# Editing a nanobody against a DUF1488 protein

The target, a DUF1488 family protein from Sphingomonas gei: MTADQLEIDTRSVFDNIDARQVEFEAEVDGDDYQFAVQYSVLEALTGEAPDGDAEIKFNQMIDAVKDASLAALSRDSDREIIVVSENDLDQ

The starting nanobody: QVQLQESGGGLVQAGGSLRLSCAASAALDDFRVVGWYRQAPGKERAAAAAARRGGGTQAADSVKGRFTISRDNAKNTVYLQMNSLKPEDTAVYYCAAIRVNSVGDVYWGQGTQVTVSS

In silico complex, binder last:
Amino acid sequence: MTADQLEIDTRSVFDNIDARQVEFEAEVDGDDYQFAVQYSVLEALTGEAPDGDAEIKFNQMIDAVKDASLAALSRDSDREIIVVSENDLDQ
Amino acid sequence: QVQLQESGGGLVQAGGSLRLSCAASAALDDFRVVGWYRQAPGKERAAAAAARRGGGTQAADSVKGRFTISRDNAKNTVYLQMNSLKPEDTAVYYCAAIRVNSVGDVYWGQGTQVTVSS
Repeated sequence: MTADQLEIDTRSVFDNIDARQVEFEAEVDGDDYQFAVQYSVLEALTGEAPDGDAEIKFNQMIDAVKDASLAALSRDSDREIIVVSENDLDQ
Repeated sequence: QVQLQESGGGLVQAGGSLRLSCAASAALDDFRVVGWYRQAPGKERAAAAAARRGGGTQAADSVKGRFTISRDNAKNTVYLQMNSLKPEDTAVYYCAAIRVNSVGDVYWGQGTQVTVSS
């Protein structure tokens, strides 16, 4: 998986407060995938845990979120939902 | 392009109340989220409260029970009702919004100063 671009379906973006993650669908190399970006990723990127503002943080850090999502996909593309965690951030 | 204009800031005594307004240049239903951030002197900008398009609202733990966010669709305006104000609520308050059909764009207002004196 060497795609440079993750094409987010903008209408799919959903802040799942109960699961503490922002969910979205995106196309990578012509295939559709479901992603879940954990709040801990947004906290690592912005310095503060989401508290009613997870979508704002998601949008503010969208380039880093996309990079981490591609890393998560490359790590384990067999999952029904690709979970993006702090381990997928480039440090 | 969306413009957000905050108003209603000012000086208020501890224990008092203040209502901030965020007027948007687009219909409120065009936004997935509209929220209020605040930045106290020497601190990072932190969330205060947010309203989602479906009607859900959330307030930060530090202001829960004291701050209430609401909206008036006819005026394209989101409000922050701040009650039981404390000196630690002193900050510049910013309105921020995300459009329903966009990713990566966050719109910010210019900020309005709230000062709570003891």

The starting binder sat against the target's helical stretch from Glu55 to Ile62, the loop from Asp51 to Asp53, and nearby Ile8 and Thr10. Numbering runs sequentially along each chain, without an antibody scheme. All structures and binding outcomes here were computed, not measured.

## CDR2 and CDR3 around target Asp51 and Asn59

The first variant changed binder alanine 59, which grazed target Asp51, to asparagine. The modeled complex suggested essentially unchanged binding, so the starting design remained the running best. Asparagine stayed just as peripheral.

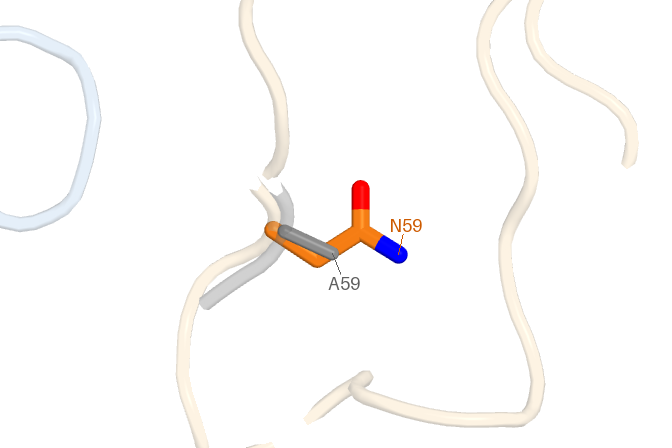
Alanine 59 to asparagine, with the old side chain gray and the new orange; target residues, blue in these close-ups, are too distant to appear here. In every panel, a dashed line is a polar contact in that particular model; a bond that most other predictions lack is treated as absent in the text.

Next came aspartate 105 to glutamate and valine 106 to threonine. The aspartate had brushed target Asn59, while the valine lay against Asn59 and Gln60. This variant far outperformed the running best in predicted binding and replaced it. Thr106 and the backbone of Glu105 both hydrogen-bonded to target Asn59. Binder Arg32, Arg52 and Asn101 also gained contacts, although Tyr37 lost its hydrogen bond to target Asp53. Neither edit could be credited alone.

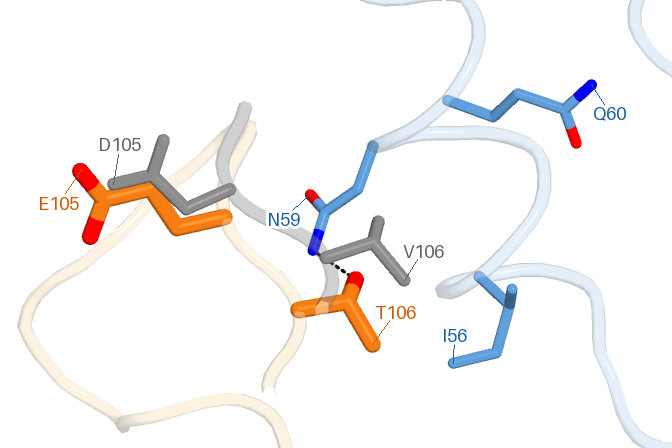
Valine 106 to threonine and aspartate 105 to glutamate, beside target Ile56, Asn59 and Gln60.

Arginine 32 to lysine was paired with threonine 106 to lysine. The arginine had touched target Thr10 and Val13 and salt-bridged to Glu55; the threonine had bonded to Asn59. These edits were expected to make binding much weaker. No reliable complex emerged, leaving the cause unclear.

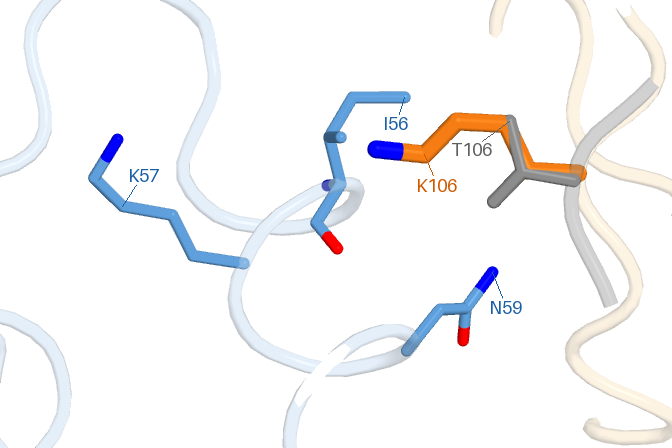
Threonine 106 to lysine, overlaid on the earlier pose near target Ile56, Lys57 and Asn59.

Another variant combined valine 103 to tyrosine with glutamate 105 to asparagine. The valine had nestled among target Ile8, Thr10 and Ile62, and the glutamate's backbone had bonded to Asn59. According to the model, the pair likely diminished binding greatly. Its placement was uncertain, though a large ring may have been hard to fit in the valine's niche.

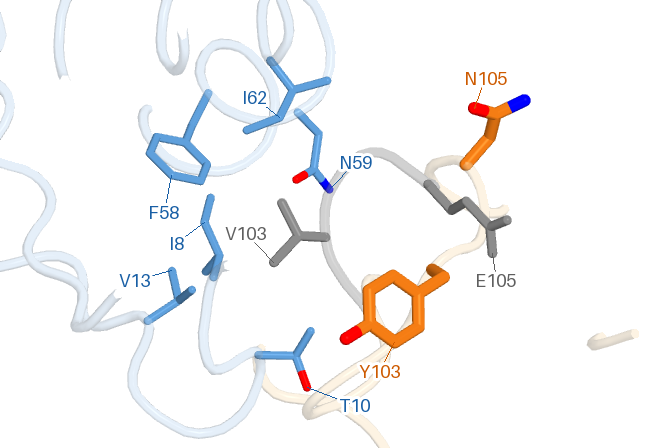
Valine 103 to tyrosine and glutamate 105 to asparagine, overlaid on the earlier pose near target Ile8, Thr10, Asn59 and Ile62.

Alanine 50, which skimmed target Gly52, went to leucine, while threonine 106, the partner of target Asn59, went to isoleucine. This variant was predicted to bind less tightly than the running best. Leu50 reached target Asp53 and Ile106 covered Ile56, Asn59 and Gln60, but both hydrogen bonds from binder positions 105 and 106 to Asn59 disappeared. The added contacts did not explain the decline.

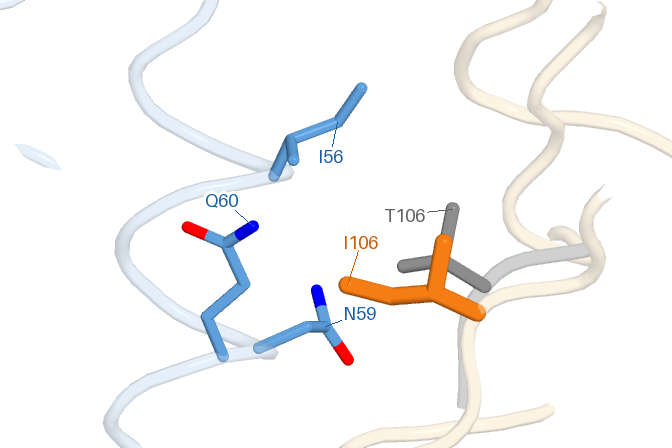
Threonine 106 to isoleucine, beside target Ile56, Asn59 and Gln60.

## CDR1 and the surface around target Ile56

Arginine 32 to lysine returned, now with glycine 35 to valine. The arginine had engaged target Thr10, Val13 and Glu55; the glycine had no consistent partner. The modeled complex suggested tighter binding, and this became the running best. Lys32 kept the Glu55 salt bridge and bonded to the target backbone at Val13. Val35 settled against target Asp53 and Ile56, and binder Tyr37 regained its hydrogen bond. Valine plausibly filled an empty space, though the edits were not separated. Since Lys32 was tolerated here, Lys106 became the likelier culprit in the earlier double-lysine variant.

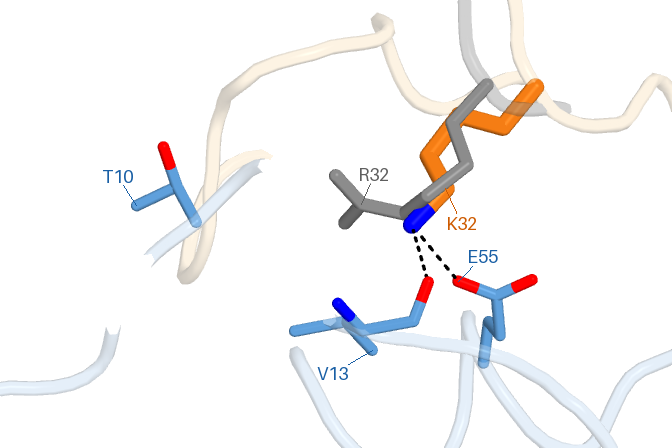
Arginine 32 to lysine, beside target Thr10, Val13 and Glu55.

Arginine 52 to leucine came with alanine 96 to leucine. The arginine had rested on target Ile17, and the alanine had just reached Ile56. This variant fell far short of the running best in predicted binding. The model could not place it convincingly; crowding near target Ile56 was one possibility.

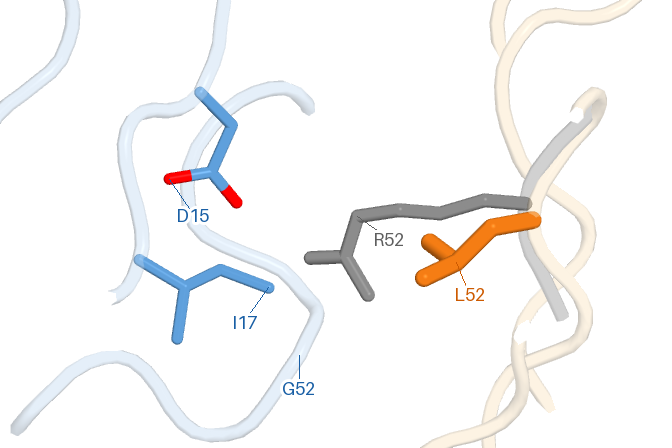
Arginine 52 to leucine, overlaid on the earlier pose near target Asp15, Ile17 and Gly52.

Threonine 106, by now only lightly touching target Ile56 and Asn59, went back to valine. This edit was expected to make binding tighter, and it was carried forward. Val106 fitted against target Ile56, Asn59 and Gln60, and binder Ile98 regained contact with Asn59, although Glu105 lost its backbone bond. Replacing a hydroxyl with a methyl probably suited this partly nonpolar surface. It also hinted that Glu105 had driven the earlier gain, though the surrounding sequence had since changed.

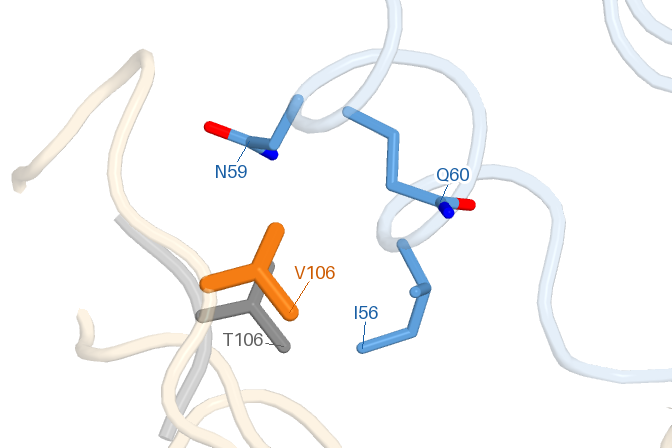
Threonine 106 to valine, beside target Ile56, Asn59 and Gln60.

Arginine 52, now at the fringe of target Ile17, was changed to asparagine. The model indicated little or no effect on binding, and the arginine stayed. Asn52 found no lasting partner. Arginine thus seemed dispensable, pointing toward Leu96 as the trouble in the double-leucine variant.

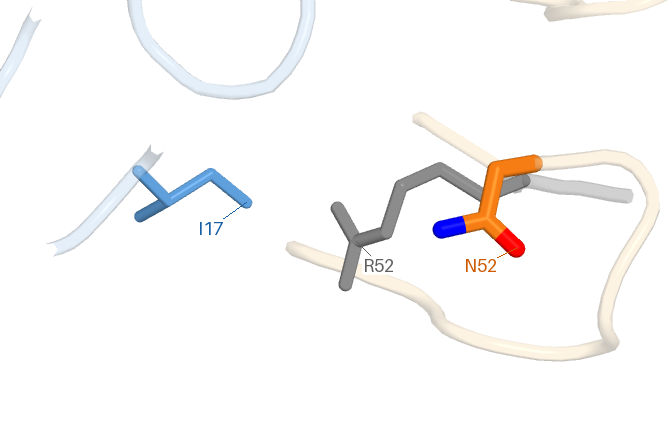
Arginine 52 to asparagine, near target Ile17.

## CDR3 along the target helix

Valine 103 to isoleucine was combined with glycine 104 to phenylalanine. The valine had sat among target Ile8, Thr10 and Ile62, and the glycine's backbone had bonded to Asn59. This variant was predicted to bind far less tightly than the running best. Phe104 kept that bond and took over Thr10 and Ile62, while Ile103 shifted to target Phe58. Binder Ile98 and Val106 both lost contacts, suggesting that the ring had displaced the loop.

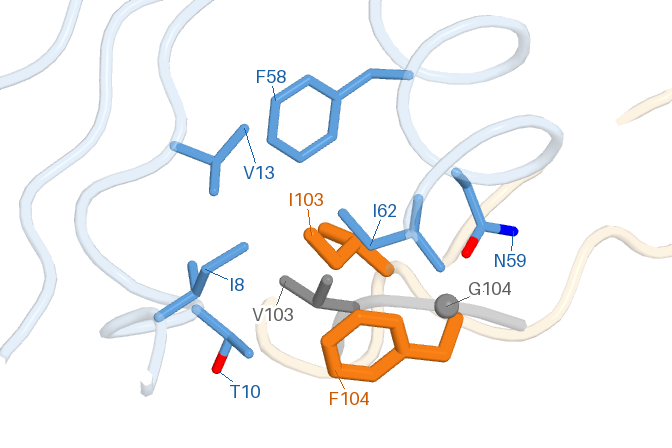
Valine 103 to isoleucine and glycine 104 to phenylalanine, near target Thr10, Phe58, Asn59 and Ile62.

Asparagine 101 to tyrosine accompanied valine 106 to methionine. The asparagine had touched target Arg11 and bonded through its backbone to Thr10; the valine had covered Ile56, Asn59 and Gln60. The modeled complex suggested looser binding. Both replacements kept the same partners, so the contacts offered no explanation.

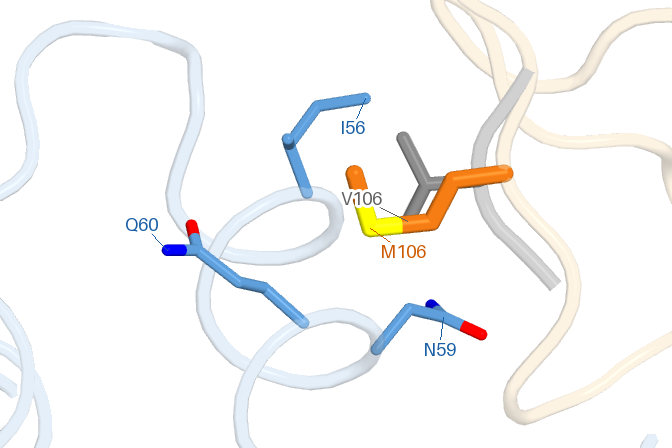
Valine 106 to methionine, beside target Ile56, Asn59 and Gln60.

Alanine 59, at the edge of target Asp51, and valine 103, among target Ile8, Thr10 and Ile62, both went to tyrosine. This variant underperformed the running best in predicted binding. Tyr59 remained marginal. Tyr103 kept the valine's partners and added a hydrogen bond to target Lys66, but binder Asn101 lost its bond to Thr10. The larger ring may have disturbed the loop.

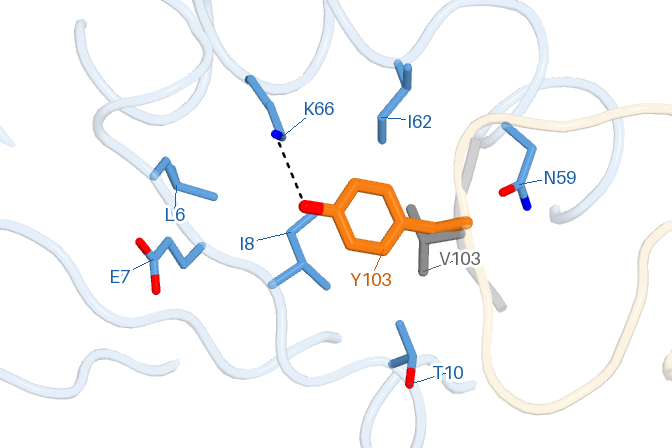
Valine 103 to tyrosine, near target Ile8, Thr10, Ile62 and Lys66.

From that same niche, valine 103 to isoleucine was then tried alone. Binding was expected to be about the same, and valine stayed. Ile103 touched target Thr10 and Ile62 but not Ile8, and binder Asn101 lost its backbone bond. One extra carbon seemed tolerable, implicating Phe104 in the earlier pairing.

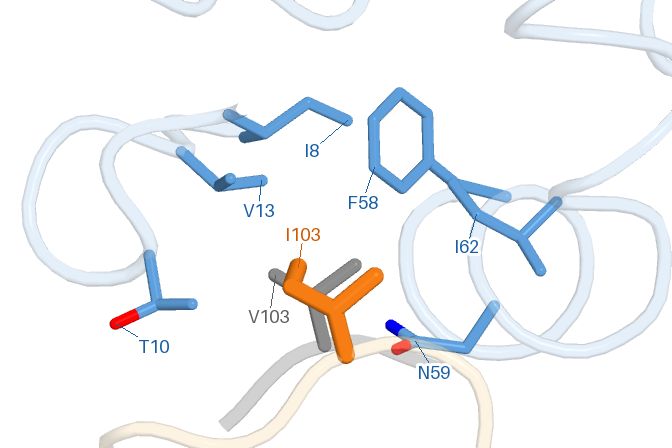
Valine 103 to isoleucine, near target Ile8, Thr10 and Ile62.

Valine 35, lying against target Asp53 and Ile56, went to phenylalanine, while valine 103, beside target Ile8, Thr10 and Ile62, went to tyrosine. According to the model, this likely diminished binding sharply. No dependable arrangement was found. Phe35 may have overfilled its space, but Tyr103 had appeared only in losing variants and could share the blame.

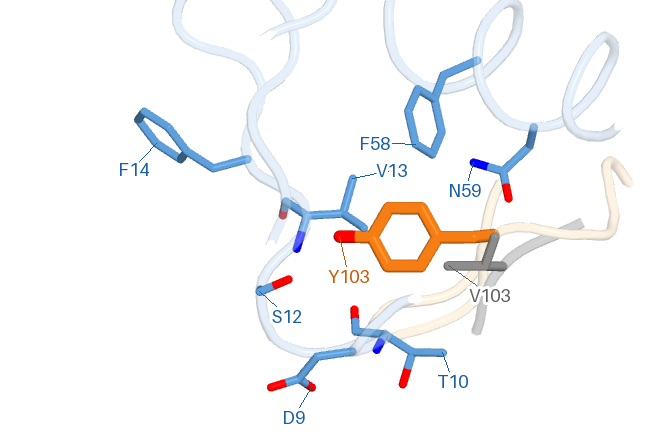
Valine 103 to tyrosine, overlaid on the earlier pose near target Thr10, Val13, Phe58 and Asn59.

Glutamate 105, in faint contact with target Asn59, became glutamine. Taken alone, this edit was expected to match the running best in binding, and it was not kept. Gln105 was equally marginal, suggesting that the negative charge mattered little.

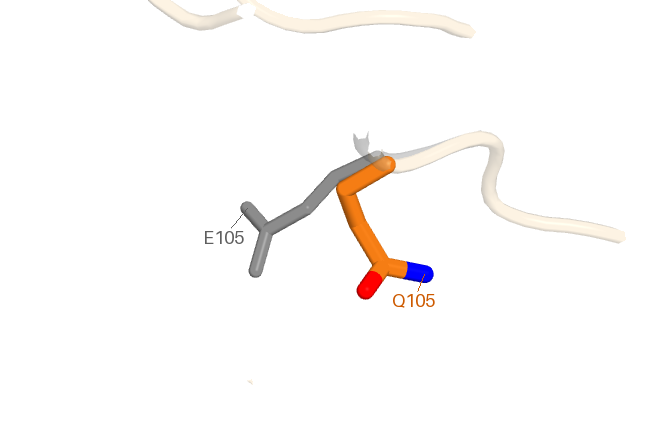
Glutamate 105 to glutamine, with no target residue close enough to draw.

Valine 106, resting on target Ile56, Asn59 and Gln60, was changed to aspartate. The modeling suggested much looser binding and produced no trustworthy complex. Burying a charge beside target Ile56 was probably costly, consistent with the lysine result at this position.

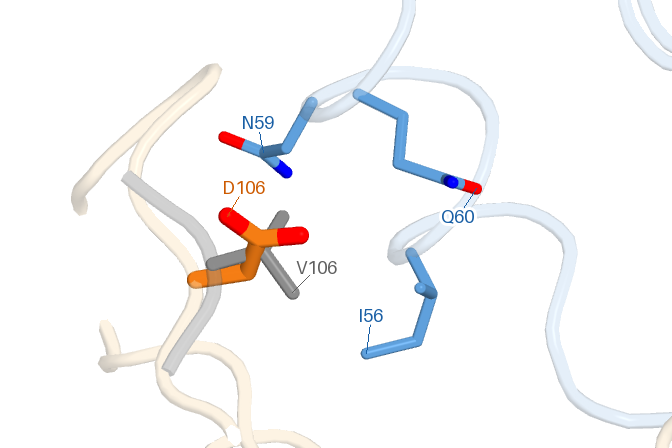
Valine 106 to aspartate, overlaid on the earlier pose near target Ile56, Asn59 and Gln60.

## The whole interface

The best design overall carried arginine 32 to lysine, glycine 35 to valine and aspartate 105 to glutamate, with Val106 restored. It had a confidently modeled interface and was predicted to bind far better than the start.

Its sequence: QVQLQESGGGLVQAGGSLRLSCAASAALDDFKVVVWYRQAPGKERAAAAAARRGGGTQAADSVKGRFTISRDNAKNTVYLQMNSLKPEDTAVYYCAAIRVNSVGEVYWGQGTQVTVSS

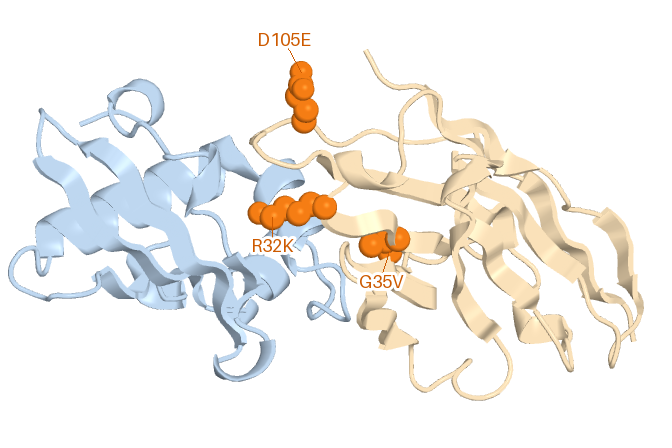
The final complex, with the target pale blue, the binder pale orange and side chains differing from the start as orange spheres.

The predictions favored compact nonpolar side chains at the center: binder Val33, Val35, Ile98 and Val106 around target Ile56, and valine or isoleucine at binder position 103 beside target Thr10 and Ile62. Polar anchors surrounded them, with binder Lys32 pairing with target Glu55, Tyr37 with Asp53, Gln58 with Asp51, and the backbone of Gly104 with Asn59. Binder position 105 accepted glutamate or glutamine, while 52 and 59 tolerated asparagine.

The predictions argued against charge at binder position 106. They also discouraged aromatic rings at 35, 103 and 104 and leucine at 96, though these were tested only in pairs. Overall, the models favored small side chains that fitted closely over larger ones that reached further.